# A nanobody against ribosomal protein bL27

A phenylalanine of the large ribosomal subunit protein bL27 sits at the end of a strand, next to an arginine-bearing loop, and five side chains of the starting nanobody gather around its ring. Every structure and binding effect described here is inferred by computation, not observed in an experiment.

Target sequence: MAHKKAGGSSRNGRDSEGRRLGVKKFGGEIVVSGNIILRQRGTKYHPGANVGLGKDHTIFATTPGNVKFHKGFRGRMFVSVVAEA

Starting nanobody: QVQLQESGGGLVQAGGSLRLSCTASGRTSGIYAMGWFRQAPGKEREFVATVSWSGDYTDYADSVKGRFTISRDNAKNTVYLQMNSLKPEDTAVYYCAAMGPGPTPTDPVESYWGQGTQVTVSS

The predicted pose of the binder on its target:
């Protein structure tokens, strides 16, 4: 687990590493467009339905609805938003 | 619902090529992946290839790697399967599939299937 600490001499900027990776919205939670669902370094989770993938691999909602974590083809993990009916 | 229409099947000699197309229509906004399966007579349906709607994930069955290429055109809700270096063993009905997350957060993921298109590879 990378650990960022501020200050001191040359330990400068733990920049983007000051952000906390991980799940920001759990399965079943309601989201609106633009909500960040999770932050990750790579694509441990792939973007599913009604979500986008940022350049930093952040997955965010593109539609209002409920967050769903699920497996896709061949066991790969996906995150989708189940849109309101 | 989601309706899938395949095209491009036919008869081809071994070593030849075919390109299959599959267009999704209906409520396609919930699709997160599309792909192809095939079923030869007397055998179970087997996975061939898939591509995620975002395009960040593709996968292939070992038996087709290097010969088949899946691609997508999301503007047309269409996936393509380019099949090169075809072998008699590739003879099957090819089915297009689409996957969605299900109607609610707790329901199972859903799959939608086309009617299939016959591919016959003669020696």
């Amino acid at each position: 687990m990378a650990h960022k600490k501020a200050g001191g001499s040359s330990r400068n900027g733990r920049d983007s590493e000051g952000r906390r990776l991980g799940v920001k919205k759990f399965g079943g939670e309601i989201v609106v467009s633009g909500n960040i669902i999770l932050r990750q370094r790579g694509t441990k989770y792939h973007p599913g339905a009604n979500v986008g993938l940022g350049k930093d691999h952040t997955i965010f909602a593109t539609t209002p609805g409920n967050v769903k974590f699920h497996k896709g083809f061949r066991g790969r993990m996906f995150v989708s938003v189940v849109a309101e009916a | 619902q989601v309706q899938l229409q395949e095209s491009g099947g036919g008869l081809v000699q071994a070593g030849g090529s075919l390109r299959l197309s599959c267009t999704a229509s209906g409520r396609t906004s919930g699709i997160y992946a599309m792909g192809w399966f095939r079923q030869a007579p007397g055998k179970e349906r087997e996975f061939v290839a898939t591509v995620s709607w975002s395009g960040d994930y593709t996968d292939y069955a070992d038996s087709v790697k290097g010969r088949f290429t899946i691609s997508r055109d999301n503007a047309k809700n269409t996936v393509y399967l380019q099949m090169n270096s075809l072998k008699p063993e590739d003879t099957a009905v090819y089915y297009c599939a689409a996957m969605g997350p299900g109607p609610t957060p707790t329901d199972p993921v859903e799959s939608y299937w086309g009617q299939g298109t016959q591919v016959t590879v003669s020696s």

Numbering is sequential along each chain, with no antibody scheme applied. The ring is the target's Phe73, met by binder residues Ala33, Phe37, Thr50 and Met99, with Tyr32 close by on the neighbouring Gly72. To one side, the binder's CDR2 meets the target's His46, Pro47, Arg74 and Arg76. To the other, CDR3 lies along the target's Asn66, Lys68, His70 and Val82. Each variant is made from the current lead, initially the starting nanobody, and compared with it.

## The CDR2 and CDR3 flanks

The first variant changes serine 54 to alanine in CDR2, and the predicted verdict is an impaired binder. Ser54 rests against the target's Pro47, whereas the alanine variant cannot be placed reliably on the target. The hydroxyl may support the local loop shape, but the contacts cannot establish this.

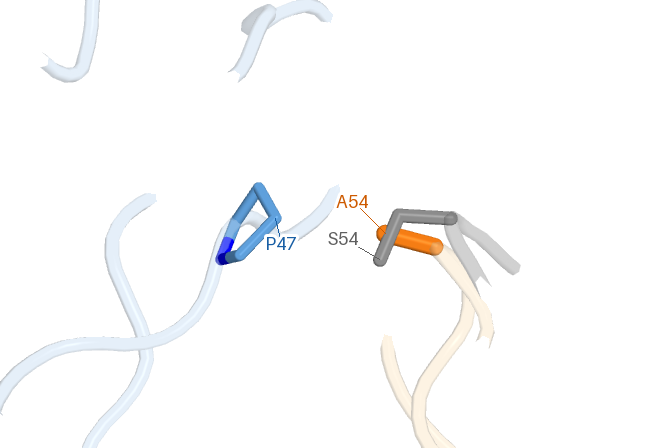
Serine 54 to alanine beside the target's Pro47, with the old side chain gray, the new one orange and target residues blue. In every panel, a dashed line is a polar contact in that particular model; a bond that most other predictions lack is treated as absent in the text.

Modelling places proline 101 to valine, in CDR3, above the current lead. Proline touches the target's Ala49, Ser80 and Val82 and makes a backbone hydrogen bond to Lys68. Valine keeps Val82 and instead packs against Lys68 and His70. Its branched, nonpolar side chain plausibly fits this strand surface better, and the mutation is carried forward.

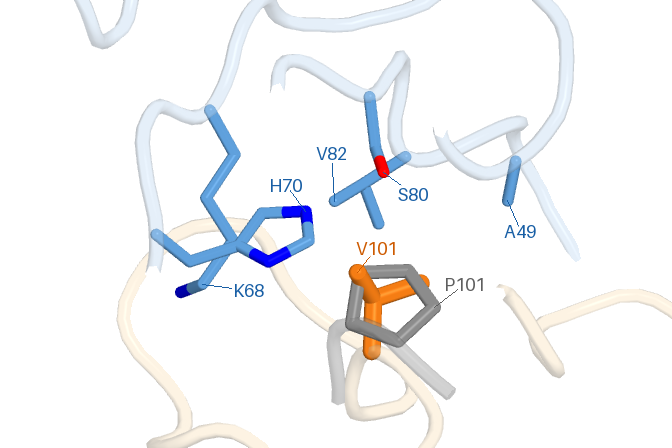
Proline 101 to valine with the target's Ala49, Lys68, His70, Ser80 and Val82.

For binding, tyrosine 57 to arginine in CDR2 is predicted to be far inferior to the current lead. The tyrosine lies against the target's His46 and Arg76. Arginine leaves both for Thr43, and the binder's Asp56 loses touch with the target's Leu53. A positive charge is probably a poor substitute for an aromatic ring so near Arg76.

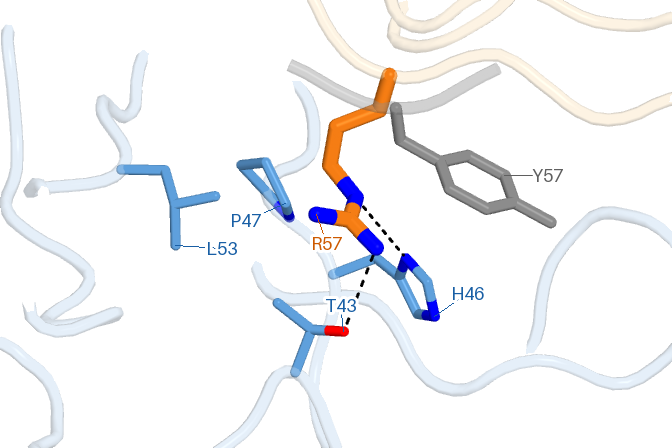
Tyrosine 57 to arginine, with the old binder laid onto the new pose, near the target's Thr43, His46, Pro47 and Leu53.

Methionine 34 to valine, in CDR1, gives a binder predicted to be equivalent. Methionine only grazes the target's Phe73 and valine makes no consistent contact, so there seems little to lose. The lead keeps its methionine.

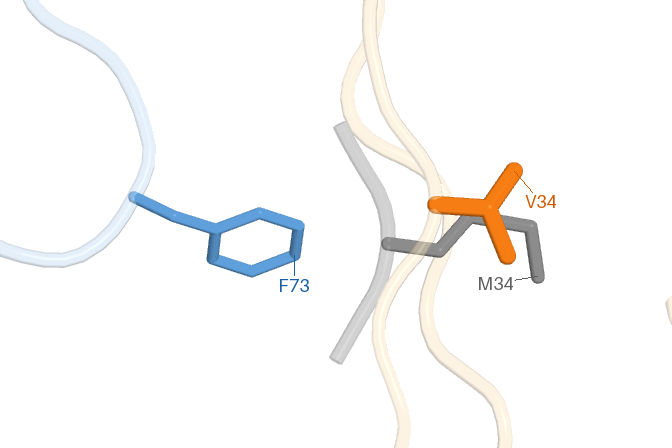
Methionine 34 to valine near the target's Phe73.

Aspartate 56 to glutamate together with tyrosine 57 to glutamine is computed to fall below the current lead. In CDR2, Asp56 hydrogen-bonds to the target's His46 and touches Pro47 and Leu53, while the longer glutamate merely brushes Leu53. Gln57 meets His46, Pro47 and Leu53 but gives up Arg76. Either the lost hydrogen bond or the lost ring could be responsible.

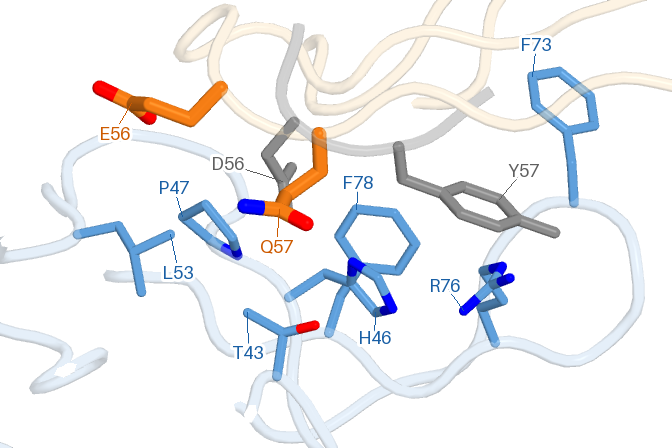
Aspartate 56 to glutamate and tyrosine 57 to glutamine among target residues including His46, Pro47, Leu53 and Arg76.

Serine 54 to lysine in CDR2, paired with alanine 97 to serine in CDR3, is expected to bind less well than the current lead. Lysine keeps the contact with the target's Pro47 and adds a hydrogen bond to the backbone of Val51. The more polar Ser97 lacks alanine's steady contact with the target's Phe73. The new bond does not rescue the pair, and the cost cannot be assigned to either mutation.

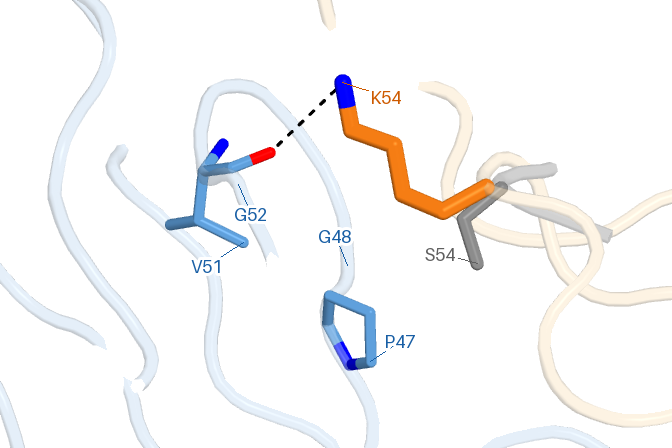
Serine 54 to lysine beside the target's Pro47, Gly48, Val51 and Gly52.

## Along CDR3

For threonine 106 to isoleucine, the predicted verdict is an equivalent binder, and the lead is unchanged. Both side chains only skim the target's Lys68, so the added hydrophobicity apparently finds little surface to bury.

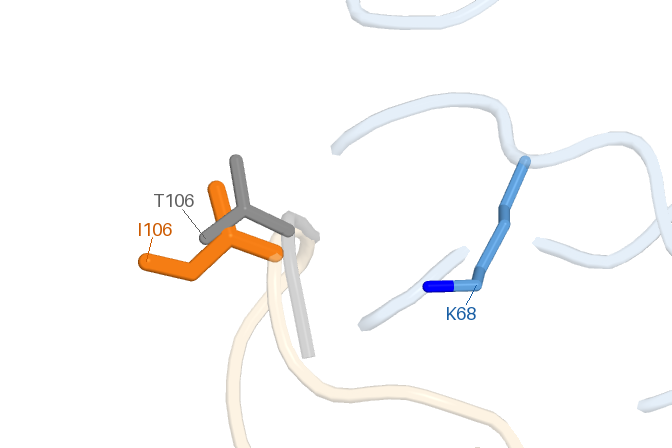
Threonine 106 to isoleucine near the target's Lys68.

Modelling puts methionine 99 to threonine below the current lead. Both residues touch the target's Phe73, so the contacts alone do not explain the drop. A long, flexible methionine may mould to an aromatic ring better than a short, polar threonine.

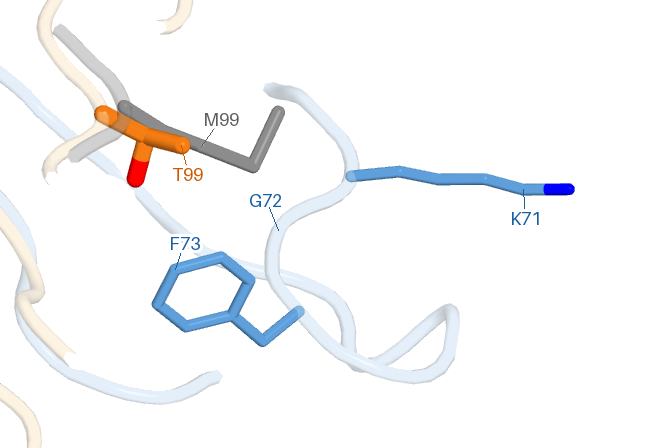
Methionine 99 to threonine beside the target's Lys71, Gly72 and Phe73.

Proline 105 to aspartate is predicted to bind on a par with the current lead. Aspartate keeps the packing against the target's Asn66 and Val82 but loses a backbone hydrogen bond to Lys68, and it forms no salt bridge with that lysine. The position appears tolerant, and the proline stays.

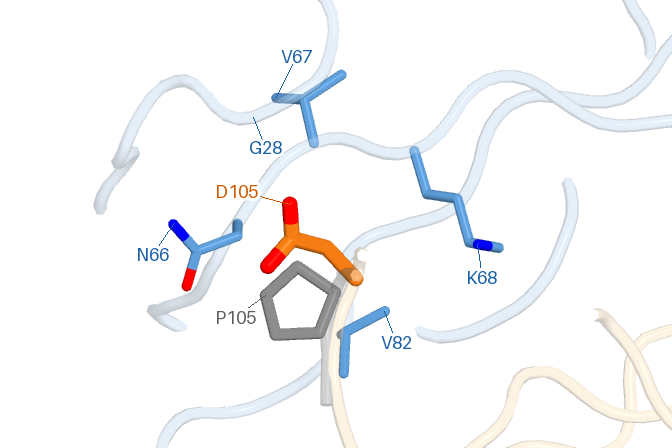
Proline 105 to aspartate among target residues including Asn66, Lys68 and Val82.

Proline 103 to leucine with threonine 104 to arginine yields a predicted improvement, and both mutations join the lead. Before and after, position 103 only grazes the target's Val82, and position 104 its Lys68 and Val82. These contacts do not account for the gain. A change in the loop's preferred shape is possible, and neither mutation can be credited alone.

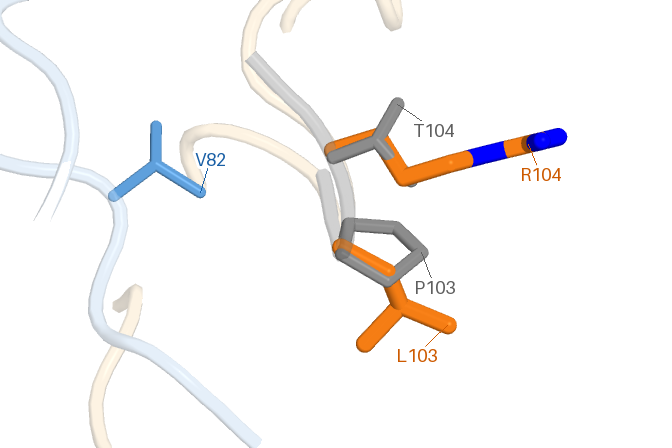
Proline 103 to leucine and threonine 104 to arginine near the target's Val82.

## Contacts across the three loops

Serine 29 to phenylalanine in CDR1, combined with valine 101 to glycine in CDR3, is computed to lie far below the current lead. In the lead, Ser29 makes a backbone hydrogen bond to the target's Asn50, while Val101 packs against His70 and Val82 and here also bonds to Lys68 through the backbone. The variant has no dependable docked arrangement. Glycine removes packing surface and may loosen CDR3, although the bulky phenylalanine could also contribute.

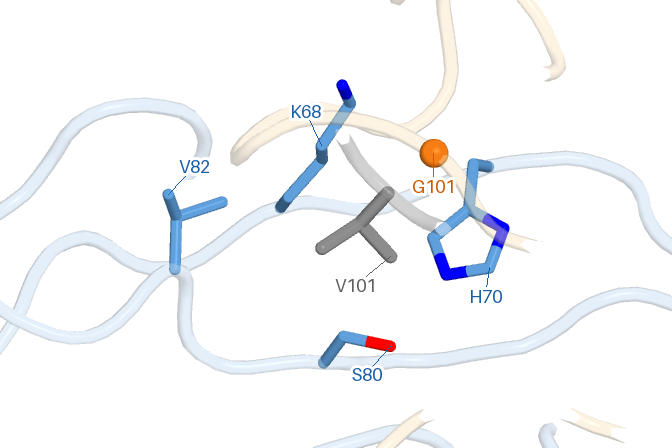
Valine 101 to glycine, with the variant laid onto the earlier design's pose, beside the target's Lys68, His70, Ser80 and Val82.

Aspartate 56 to glutamate in CDR2, now with methionine 99 to glycine in CDR3, is expected to be a far inferior binder. The original residues hydrogen-bond to the target's His46 and cover its Phe73, respectively, and the variant's position on the target is uncertain. Disturbing two separate contact patches at once may explain the size of the loss.

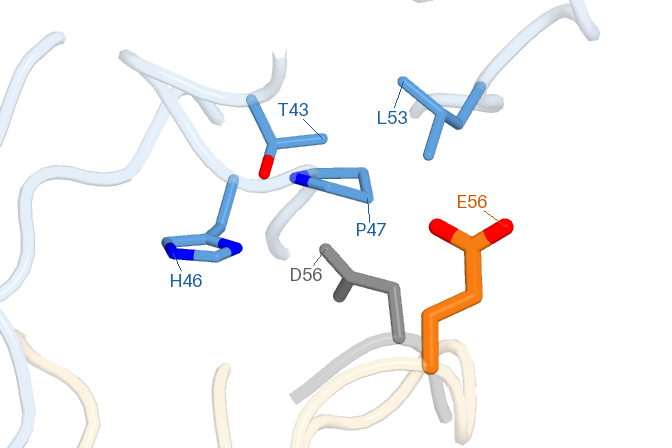
Aspartate 56 to glutamate, with the variant laid onto the earlier design's pose, near the target's Thr43, His46, Pro47 and Leu53.

For alanine 33 to tyrosine in CDR1 with aspartate 59 to glutamate in CDR2, the predicted verdict is a severely impaired binder. Ala33 has no steady contact in this lead, whereas tyrosine reaches the target's Phe73. Glutamate preserves the salt bridge to the target's Arg74, and binder residues Tyr32 and Tyr57 gain hydrogen bonds. However, the binder's Met99 leaves Phe73 and its framework Phe47 leaves Arg74. The larger side chains may displace better-fitting neighbours, though their effects cannot be separated.

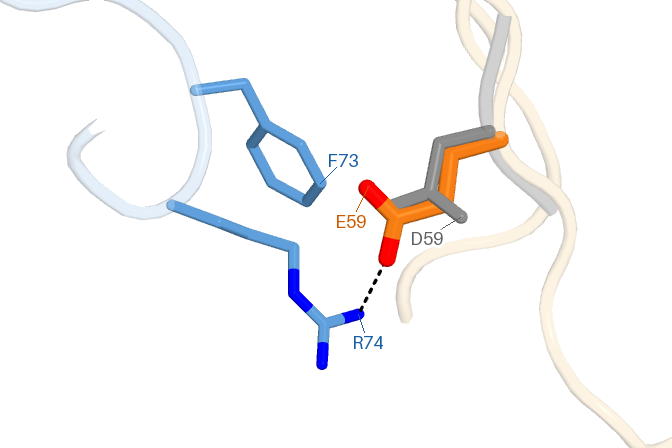
Aspartate 59 to glutamate beside the target's Phe73 and Arg74.

## Around the target's His70 to Phe73 strand

Modelling places tyrosine 32 to phenylalanine, in CDR1, above the current lead, and it is carried forward. The ring keeps the target's Gly48, Ala49, His70, Gly72 and Phe78 and adds Lys71. Without a hydroxyl to accommodate, it may settle more closely into this patch. Elsewhere the binder's Tyr57 gains a hydrogen bond to Arg76, Ala97 meets Phe73 and Met99 meets Gly72. The binder's Ser29 and Val101 lose backbone hydrogen bonds, and Pro105 leaves the target's Val82.

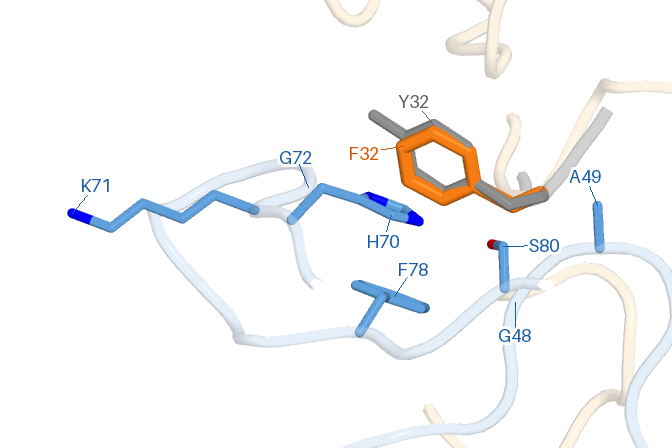
Tyrosine 32 to phenylalanine among target residues including Gly48, Ala49, His70, Lys71, Gly72 and Phe78.

Alanine 97 to phenylalanine in CDR3 is predicted to make the binder inferior to the current lead. Both residues touch the target's Phe73. With the larger one, the binder's Phe47 also reaches that ring, but Ala33 loses it and Phe32 loses the target's Lys71. The extra bulk probably crowds an already well-filled space.

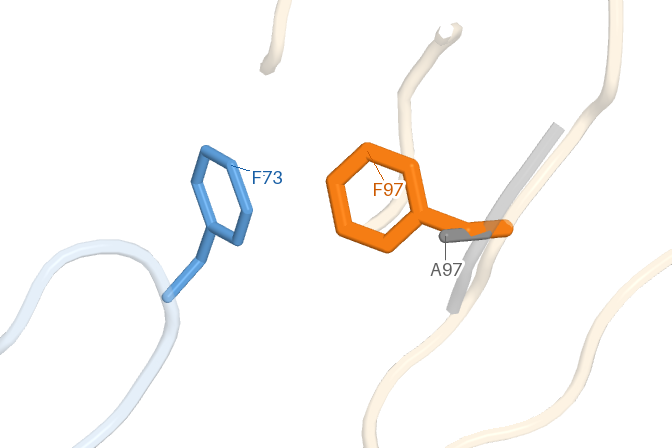
Alanine 97 to phenylalanine beside the target's Phe73.

Aspartate 107 to tyrosine, in CDR3, gives a binder predicted to be equivalent and is not retained. The backbone hydrogen bond to the target's Lys68 persists, and the binder's Pro105 regains Val82. A main-chain interaction plausibly explains why such different side chains serve equally.

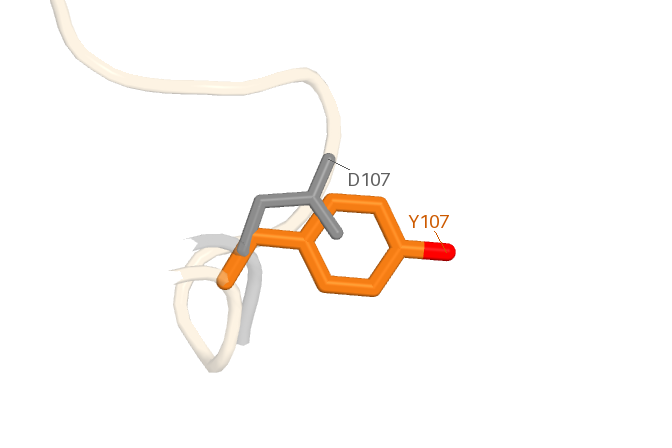
Aspartate 107 to tyrosine, with no target residue close enough to be drawn.

Phenylalanine 32 to isoleucine in CDR1 is computed to fall below the current lead. Isoleucine holds the target's Gly48, Ala49 and His70 but no longer reaches Lys71, Gly72 or Phe78. The binder's Val101 also loses Lys68, while Pro105 picks up Val82. Hydrophobicity alone seems insufficient, since both aromatic residues span more of this patch.

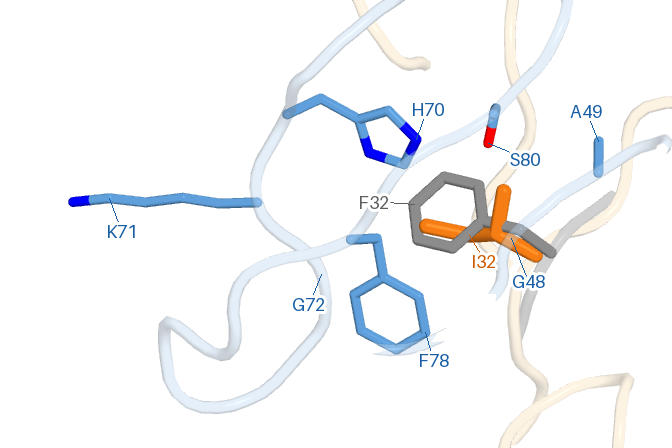
Phenylalanine 32 to isoleucine among target residues including Gly48, Ala49, His70, Lys71, Gly72 and Phe78.

## CDR3 against the target's Lys68 strand

Tryptophan 53 to threonine in CDR2, with valine 109 to histidine in CDR3, is expected to weaken binding. Neither residue at position 53 steadily touches the target. Val109 packs against the target's His70, whereas histidine only brushes Lys68 and Lys71. The binder's Phe32 loses Lys71, and its Val101 and Pro105 lose contacts with Lys68. Looser packing along this strand is a plausible cause, but the tryptophan may also support the binder's own structure.

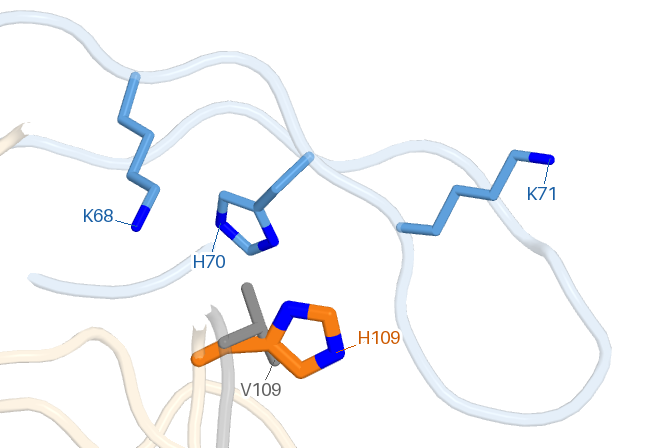
Valine 109 to histidine near the target's Lys68, His70 and Lys71.

For methionine 99 to proline with proline 105 to leucine, both in CDR3, the predicted verdict is an impaired binder. Pro99 keeps the target's Phe73 but loses Gly72, and the binder's Ala33 also slips off Phe73. Leu105 retains the Asn66 contact and the backbone bond to Lys68 while adding packing on the target's Gly28 and Lys68, and Val101 regains its backbone bond. The loss is consistent with the other replacements of Met99, although this pair does not isolate it.

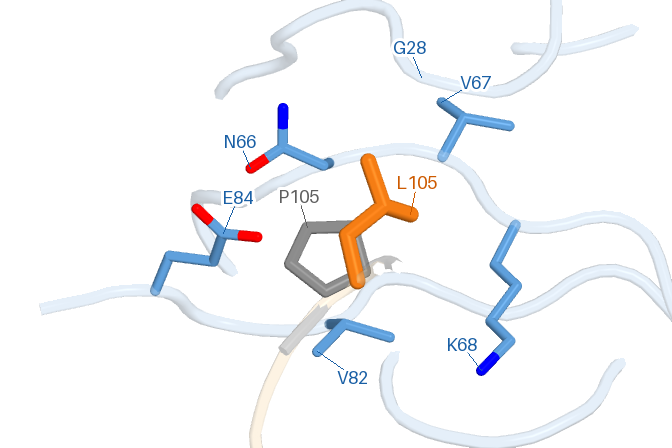
Proline 105 to leucine among target residues including Gly28, Asn66, Lys68 and Val82.

## The assembled interface

The best design overall carries tyrosine 32 to phenylalanine, proline 101 to valine, proline 103 to leucine and threonine 104 to arginine. It is predicted to bind far better than the starting nanobody, with a confidently modelled interface.

Final nanobody: QVQLQESGGGLVQAGGSLRLSCTASGRTSGIFAMGWFRQAPGKEREFVATVSWSGDYTDYADSVKGRFTISRDNAKNTVYLQMNSLKPEDTAVYYCAAMGVGLRPTDPVESYWGQGTQVTVSS

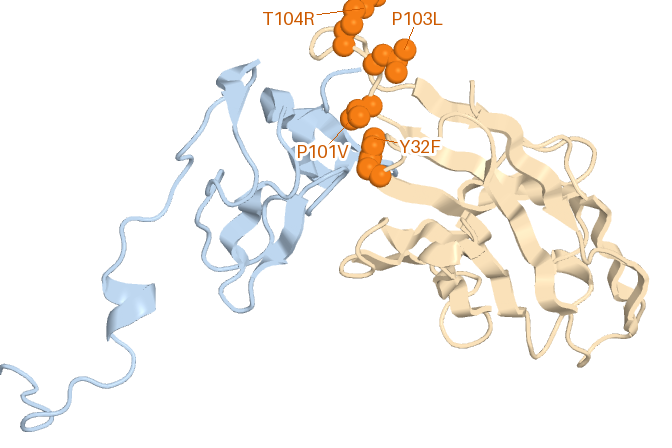
The whole final complex, with the target pale blue, the binder pale orange and the side chains that differ from the start as orange spheres.

## What bL27 asks of a binder

The predictions favor closely fitted, largely nonpolar packing at the centre. At binder position 32, phenylalanine does best on the patch spanning the target's Gly48, His70 and Phe78. Around the target's Phe73, they favor a flexible methionine at 99 and small alanines at 33 and 97, alongside Phe37 and Thr50.

On the CDR2 flank, the favored set is Ser54 against the target's Pro47, a short Asp56 bonded to His46, aromatic Tyr57 against His46 and Arg76, and Asp59 paired with Arg74 and Arg76. On the CDR3 flank, it is compact valines at 101 and 109 against the target's His70, with backbone hydrogen bonds to Lys68. Leu103 and Arg104 are favored as a pair for reasons that remain unclear, and positions 34, 105, 106 and 107 tolerate the single mutations tried.

The predictions argue against crowding the target's Phe73, shortening the binder's Met99, removing the rings at 32 or 57, and placing a positive charge at 57. Added contacts are no guarantee of better predicted binding when established ones give way.